The starting design is an 89-residue minibinder that lays its fourth helix across a helical face of a DUF4192 family protein from Streptomyces, with its second helix alongside.

Target: MVSSEIILGLQDPQTRDAALSTGEGDDLPYERQLWGNLARRCVPPHTDKAPPLLTLLGWAAWRQGDTTTASHAFTDALDIYPGYTLAGLLLGEIRTECDPASILEVFRDEAARFTASRADLDTL

Starting design: MSKAEKLAKDAVKLVKKDDKESKDEFREALKDAFLELLDESGSIEEAAKKLRSYIKEVLETTGSSNSPDYHRVDFTLPLIAERYSYYNN

Here is the predicted structure of the unmutated complex.
């Protein structure tokens, strides 16, 4: 699988959200490197593909306790696309100093429910 | 108080019971309230934003703002609205 296929796949909110729920503690440094490398590959004219990767980078960093890197990554995503829903939500929550484990629990619960090919509101 | 706001407040009470059956009822109540707001506004984004605001206010007033229940409301509705918009547009 080539990097461009991974980047394009993560534009899909369902695929992106599945990635939020993965990764154990020992995997987080690898995930940070992966998402960071893929985000750097989003150069003009494809800069607009970076927000999902930057958000996954920030999420992995936050789970490691690196709130500085996380805040910068979420902000960078919003600089590219101010309406990017997930980055805005996570940036708002990181400022409350909440434990990201409580957010991870939500992501994992919802990932387990999302096995259908297309979301209706009844997947909630 | 609107019907949607009342439904959102009732859903928060279900979350505080904190058992599997109550969690499922919470999700159904939240979906029902979202659909009502969607009918009123005709905008997926506005419906999700308004419902989240109602429920966050109740959770903050009751001291529940850092619980998993808060994050379920805070994250689930906007992300579901995003998915709905992506796949239906």
């Amino acid at each position: 699988m080539v990097s461009s296929e991974i980047i394009l796949g993560l534009q899909d909110p369902q695929t992106r959200d599945a990635a939020l729920s993965t990764g154990e503690g020992d995997d987080l440094p690898y995930e940070r490197q992966l998402w960071g490398n893929l985000a750097r590959r989003c150069v003009p004219p494809h800069t607009d593909k970076a927000p999902p990767l930057l958000t996954l980078l920030g999420w992995a960093a936050w789970r490691q306790g690196d709130t500085t890197t996380a805040s910068h990554a979420f902000t960078d995503a919003l600089d590219i696309y101010p309406g990017y829903t997930l980055a805005g939500l996570l940036l708002g929550e990181i400022r409350t100093e909440c434990d990201p484990a409580s957010i991870l629990e939500v992501f994992r619960d919802e990932a387990a429910r999302f096995t259908a090919s297309r979301a209706d509101l009844d997947t909630l | 108080m609107s019907k949607a706001e009342k439904l959102a407040k009732d859903a928060v009470k279900l979350v505080k019971k904190d058992d599997k059956e109550s969690k499922d009822e919470f999700r159904e109540a939240l979906k029902d309230a979202f659909l009502e707001l969607l009918d009123e506004s005709g905008s997926i984004e506005e419906a999700a934003k308004k419902l989240r605001s109602y429920i966050k206010e109740v959770l903050e007033t009751t001291g529940s703002s850092n619980s998993p229940d808060y994050h379920r409301v805070d994250f689930t509705l906007p992300l579901i609205a995003e998915r709905y918009s992506y796949y239906n547009n």

Binder F75 sits among target L89, L90, I103 and F107, with salt bridges around this hydrophobic patch. Residues belong to the binder unless marked as the target's. All structures and binding outcomes here are computed, not measured. Each candidate is made from, and compared with, the best design so far, called the parent sequence.

## Candidate 1

True or false: R to Q at position 27 with D to L at position 74 would favor binding?

Prediction: False; binding is about the same. Q27 trades a salt bridge to target E110 for a hydrogen bond, while L74 replaces repulsion from target E93 with packing. The effects may cancel. Neither mutation is kept.

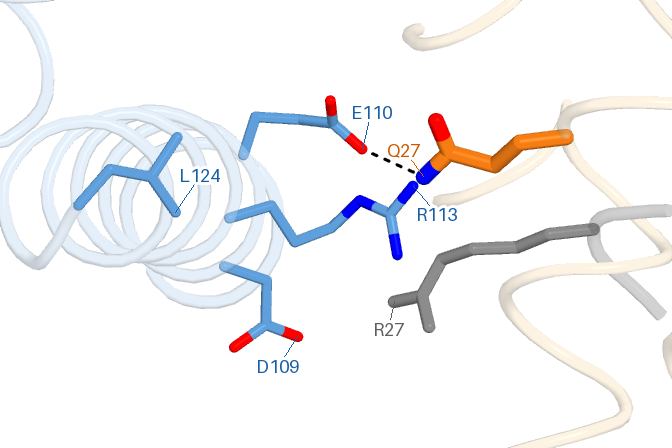
R to Q at position 27, old side chain gray and new orange, with target D109, E110, R113 and L124 in blue. Only one of the repeated predictions is pictured each time, with dashes for its possible hydrogen bonds; the text follows the consensus of the predictions, so the two can differ.

## Candidate 2

Would you expect R to L at position 52, L to P at position 77 and Y to W at position 86 to help engagement?

Prediction: No, they should hinder it. Of the original residues, only Y86 makes steady contact, against target D12 and P13. The candidate cannot be placed reliably; proline may disrupt the fourth helix.

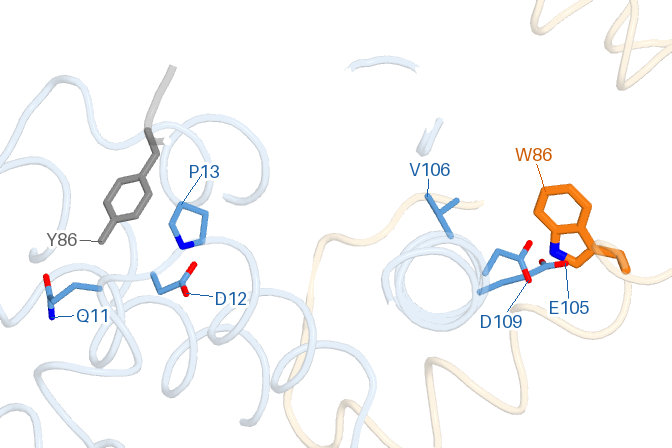
Y to W at position 86, overlaid on the parent's pose, with target Q11, D12 and P13.

## Candidate 3

Can R to Y at position 72 out-bind the parent sequence?

Prediction: Yes, it can, and it is kept. R72's salt bridges to target E105 and D109 vanish, and Y72 finds no steady partner. However, the binder shifts, bringing F75 and T76 against target V106, which may explain the gain.

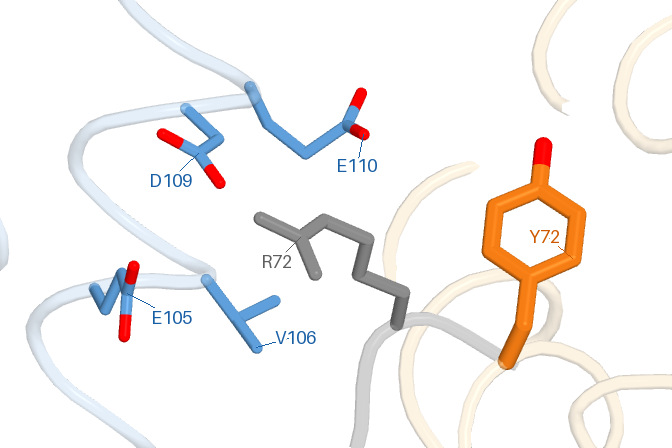
R to Y at position 72, with target E105, V106, D109 and E110.

## Candidate 4

Briefly: what do S to R at position 67 and H to V at position 71 do to binding?

Prediction: They impair it. R67 gains a salt bridge to target E93, while V71 exchanges a hydrogen bond there for packing against target I103 and V106. F75, T76 and L79 each lose hydrophobic contact, perhaps outweighing those gains.

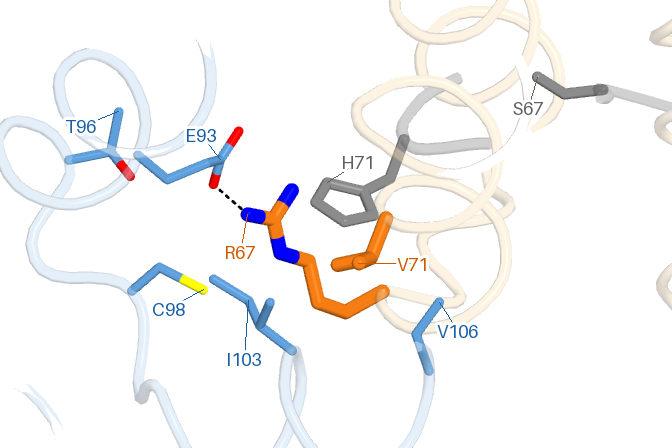
S to R at position 67 and H to V at position 71, with target E93, I103 and V106.

## Candidate 5

Do S to K at position 64, H to V at position 71 and P to F at position 78 leave the target bound more firmly?

Prediction: Yes, more firmly, and all three carry forward. Where P78 meets only target L89, the larger F78 also covers target T85 and L86. The pose shifts, V71 rests against target C98 and I103, and K64 stays free in its loop. Broader packing and removing a helical proline plausibly help, though no mutation is isolated.

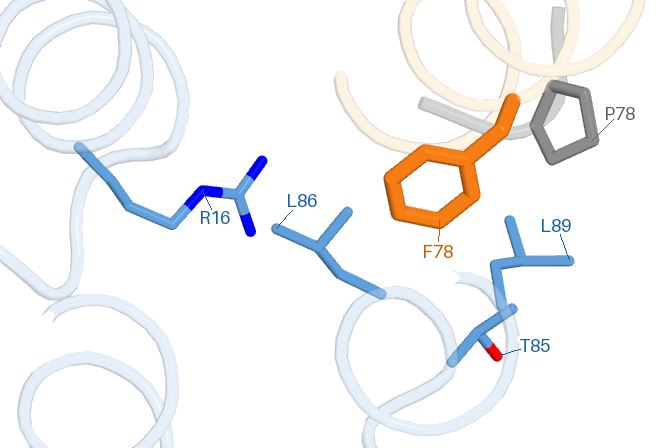
P to F at position 78, with target R16, T85, L86 and L89.

## Candidate 6

True or false: R to D at position 27, R to Y at position 83 and Y to S at position 86 would favor binding?

Prediction: False; they strongly disfavor it. No reliable pose emerges. In the parent sequence, both arginines pair with target E110, R83 also pairs with target D17, and Y86 covers target P13. Removing those charges and that ring together is probably costly.

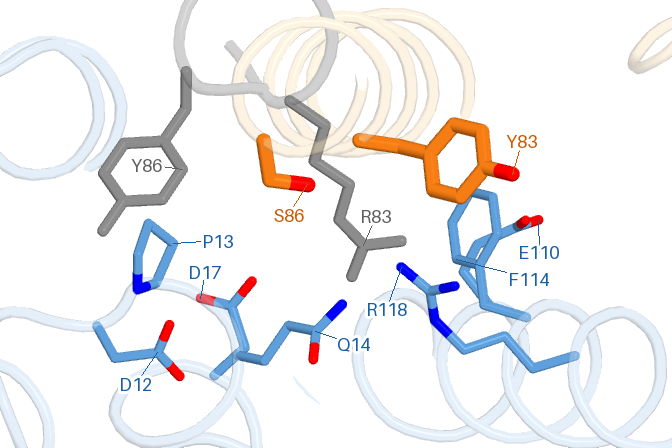
R to Y at position 83 and Y to S at position 86, with target P13, D17 and E110.

## Candidate 7

Would you expect R to D at position 27, F to I at position 75 and E to Q at position 82 to help engagement?

Prediction: No, they should hinder it greatly. The placement is uncertain, but the mutations remove the charges that pair with target E110 and R16 and shrink the central hydrophobic side chain. Any could contribute.

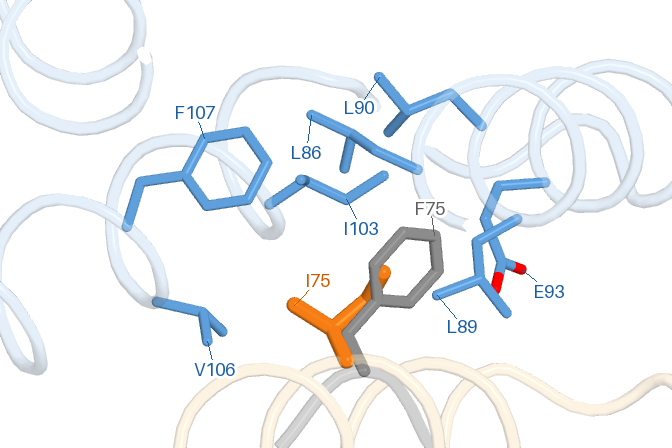
F to I at position 75, with target L89, L90, I103 and F107.

## Candidate 8

Can P to E at position 68 out-bind the parent sequence?

Prediction: No, it ties. P68 only grazes target S102, whereas E68 packs against it and forms a hydrogen bond. That contact apparently adds little, and proline stays.

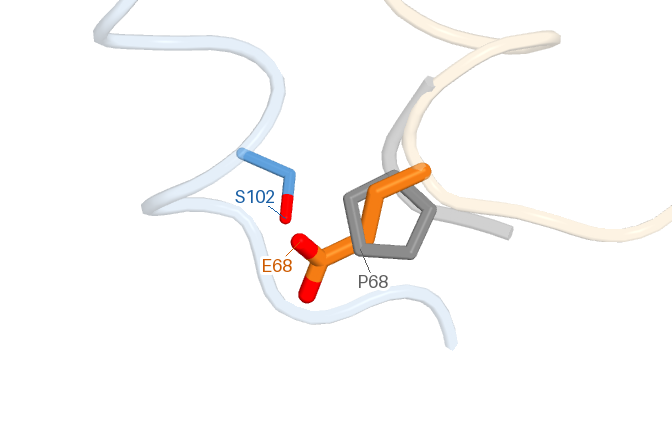
P to E at position 68, with target S102.

## Candidate 9

Briefly: how do S to R at position 67 and E to D at position 82 affect binding?

Prediction: They improve it, and both are kept. Unlike serine, R67 reaches target E93 for a salt bridge. The shorter D82 leaves target P13 but still pairs with target R16. R67's bridge also forms in candidate 4, so its value may depend on its neighbors, or D82 may supply the gain.

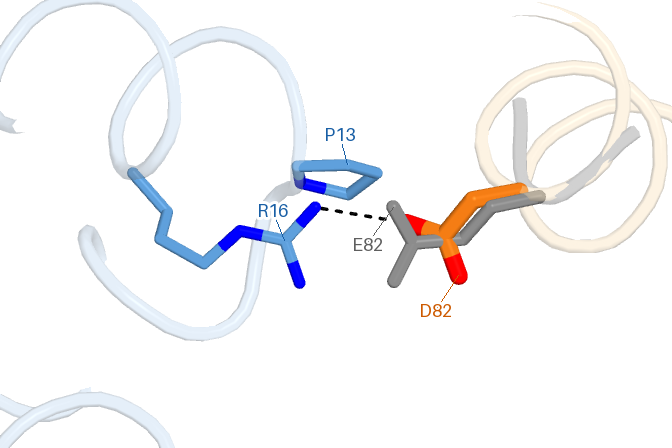
E to D at position 82, with target P13 and R16.

## Candidate 10

Does R to K at position 27 leave the target bound more firmly?

Prediction: No, far less firmly. K27 still pairs with target E110 and adds target D109, but K23 loses its bonds to target D109 and R113. Charge alone seems insufficient, though the contacts do not fully explain so large a drop.

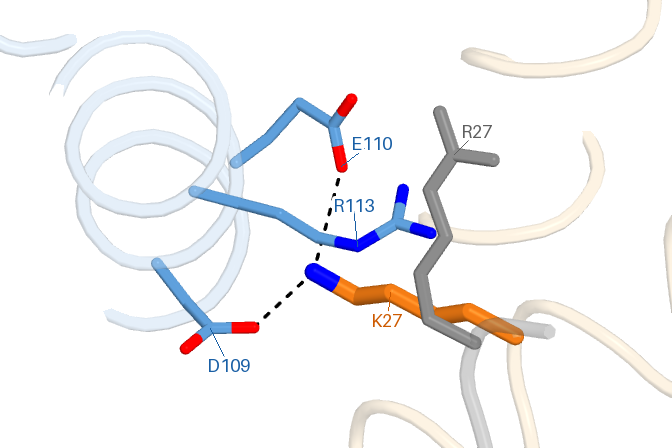
R to K at position 27, with target D109, E110 and R113.

## Candidate 11

True or false: R to G at position 27, P to L at position 68 and V to N at position 71 would favor binding?

Prediction: False; they disfavor it sharply. G27 loses the bridge to target E110, N71 gives up packing against target S102 and I103, and L68 finds no partner. R67 also parts from target E93. These losses probably add up.

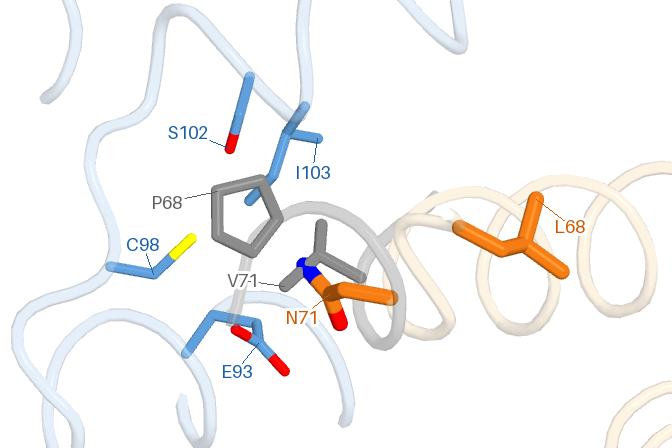
P to L at position 68 and V to N at position 71, with target E93, C98, S102 and I103.

## Candidate 12

Would you expect Y to S at position 87 to help engagement?

Prediction: No, it should hinder it. Y87 hydrogen-bonds to target D12 and leans on target Q14. Serine does neither, presumably because its hydroxyl cannot reach as far.

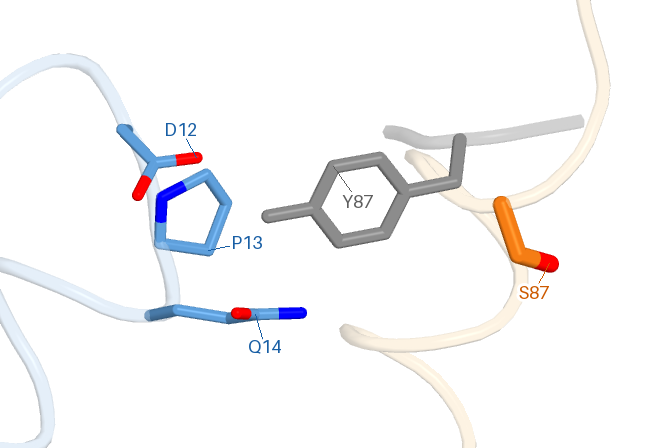
Y to S at position 87, with target D12, P13 and Q14.

## Candidate 13

Can R to F at position 83 out-bind the parent sequence?

Prediction: No, it falls short. F83 meets target F114 but forfeits salt bridges to target D17 and E110. Aromatic packing seems a poor substitute for a positive charge between two acids.

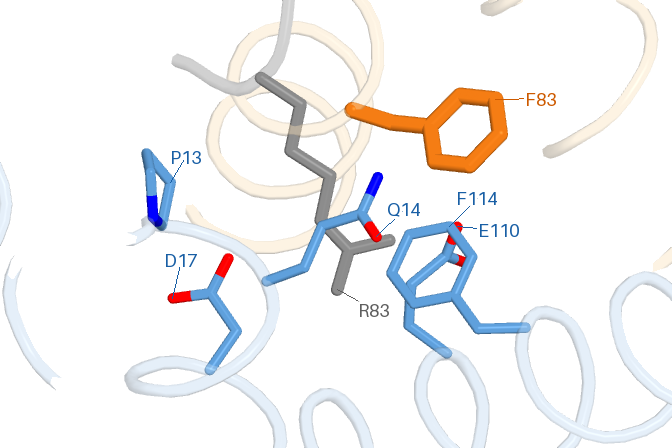
R to F at position 83, with target D17, E110 and F114.

## Candidate 14

Briefly: Y to E at position 72 and binding?

Prediction: It impairs binding. By now, Y72 lies against target E105, V106 and D109 and hydrogen-bonds to target D109 and R113. E72 retains only the valine contact and brings a negative charge near target D109, which likely repels it.

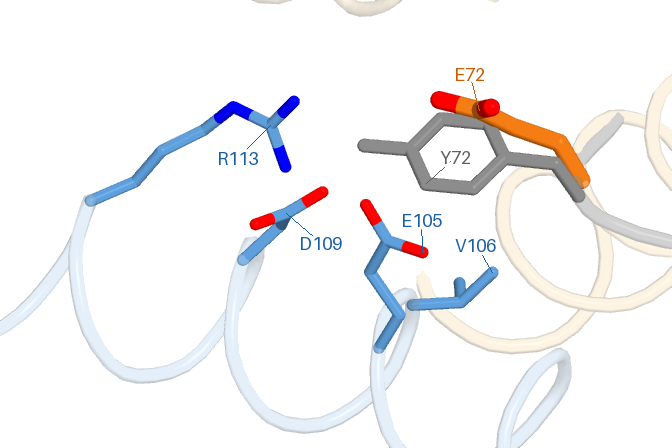
Y to E at position 72, with target E105, V106, D109 and R113.

## Candidate 15

Does P to K at position 68 leave the target bound more firmly?

Prediction: Yes, more firmly, and lysine is kept. Where proline merely brushes target S102, K68 forms a salt bridge with target E105. Since glutamate ties earlier, the positive charge probably matters more than removing proline.

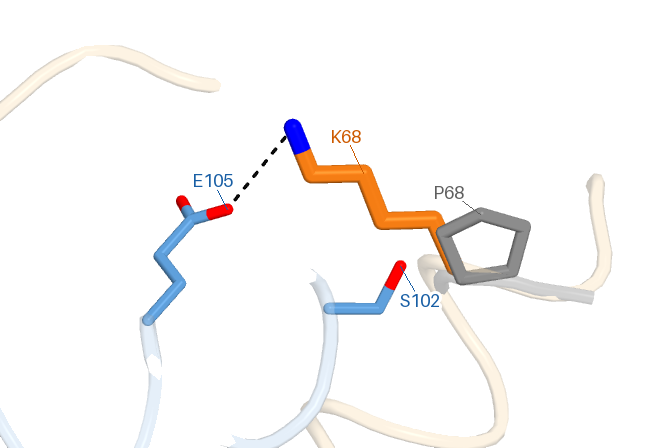
P to K at position 68, with target S102 and E105.

## Candidate 16

True or false: D to N at position 24, F to M at position 78 and Y to Q at position 87 would favor binding?

Prediction: False; they disfavor it. N24 reduces a salt bridge with target R113 to a hydrogen bond, M78 keeps phenylalanine's partners, and Q87 loses target D12 and Q14. That loss echoes candidate 12, although all three mutations may matter.

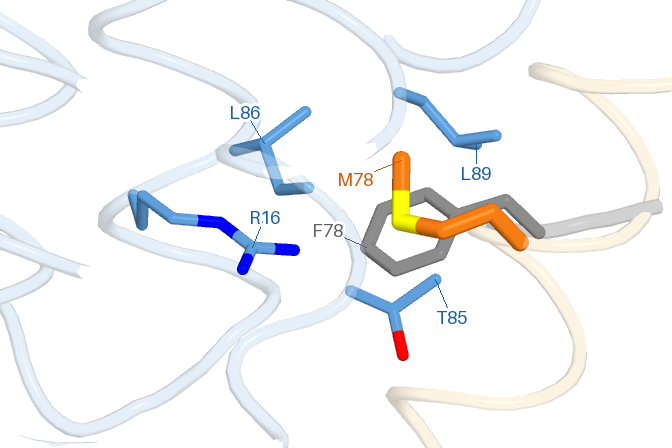
F to M at position 78, with target R16, T85, L86 and L89.

## Candidate 17

Would you expect Y to F at position 72, F to L at position 75 and Y to F at position 87 to help engagement?

Prediction: No, they should hinder it severely. With no dependable pose, the cause is uncertain. The tyrosines lose hydroxyls that can hydrogen-bond to target D109, R113 and D12, and leucine offers the central patch less surface.

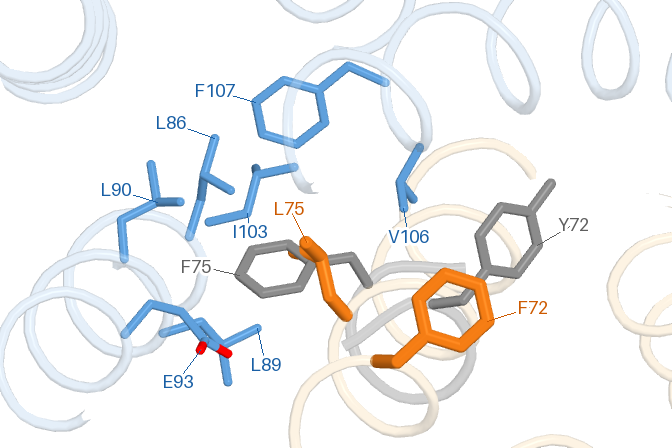
Y to F at position 72 and F to L at position 75, with target L89, L90, I103, V106 and F107.

## What the target wants

Candidate 15 is the best design, predicted to bind far better than the start, with a confidently modelled interface. It carries the new residues K64, R67, K68, V71, Y72, F78 and D82.

Final design: MSKAEKLAKDAVKLVKKDDKESKDEFREALKDAFLELLDESGSIEEAAKKLRSYIKEVLETTGKSNRKDYVYVDFTLFLIADRYSYYNN

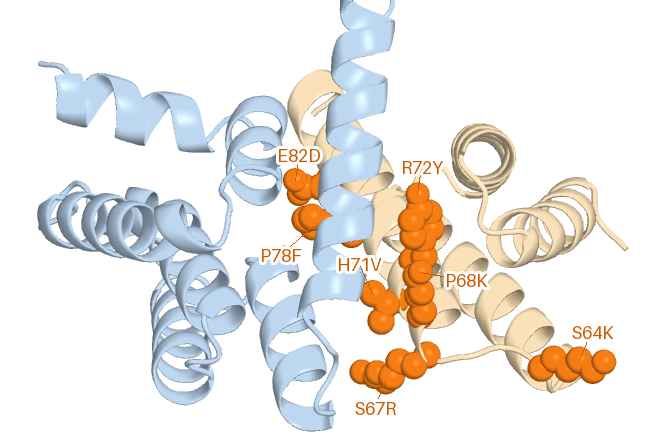
The final complex, target pale blue and binder pale orange, with side chains that differ from the start as orange spheres.

The predictions favor a hydrophobic center on the fourth helix: F75 against target L89, L90, I103 and F107, flanked by V71, F78 and L79. They favor tyrosines that both pack and hydrogen-bond at positions 72 and 87, with Y86 covering target P13.

Around that center, they favor complementary charges: R27 and R83 facing target E110, R67 facing target E93, K68 facing target E105, and acids at positions 24 and 82 facing target R113 and R16.

Single mutations argue against lysine at position 27, glutamate at 72, phenylalanine at 83 and serine at 87. Shrinking F75 or placing proline at position 77 also looks risky, though that evidence comes only from combined mutations.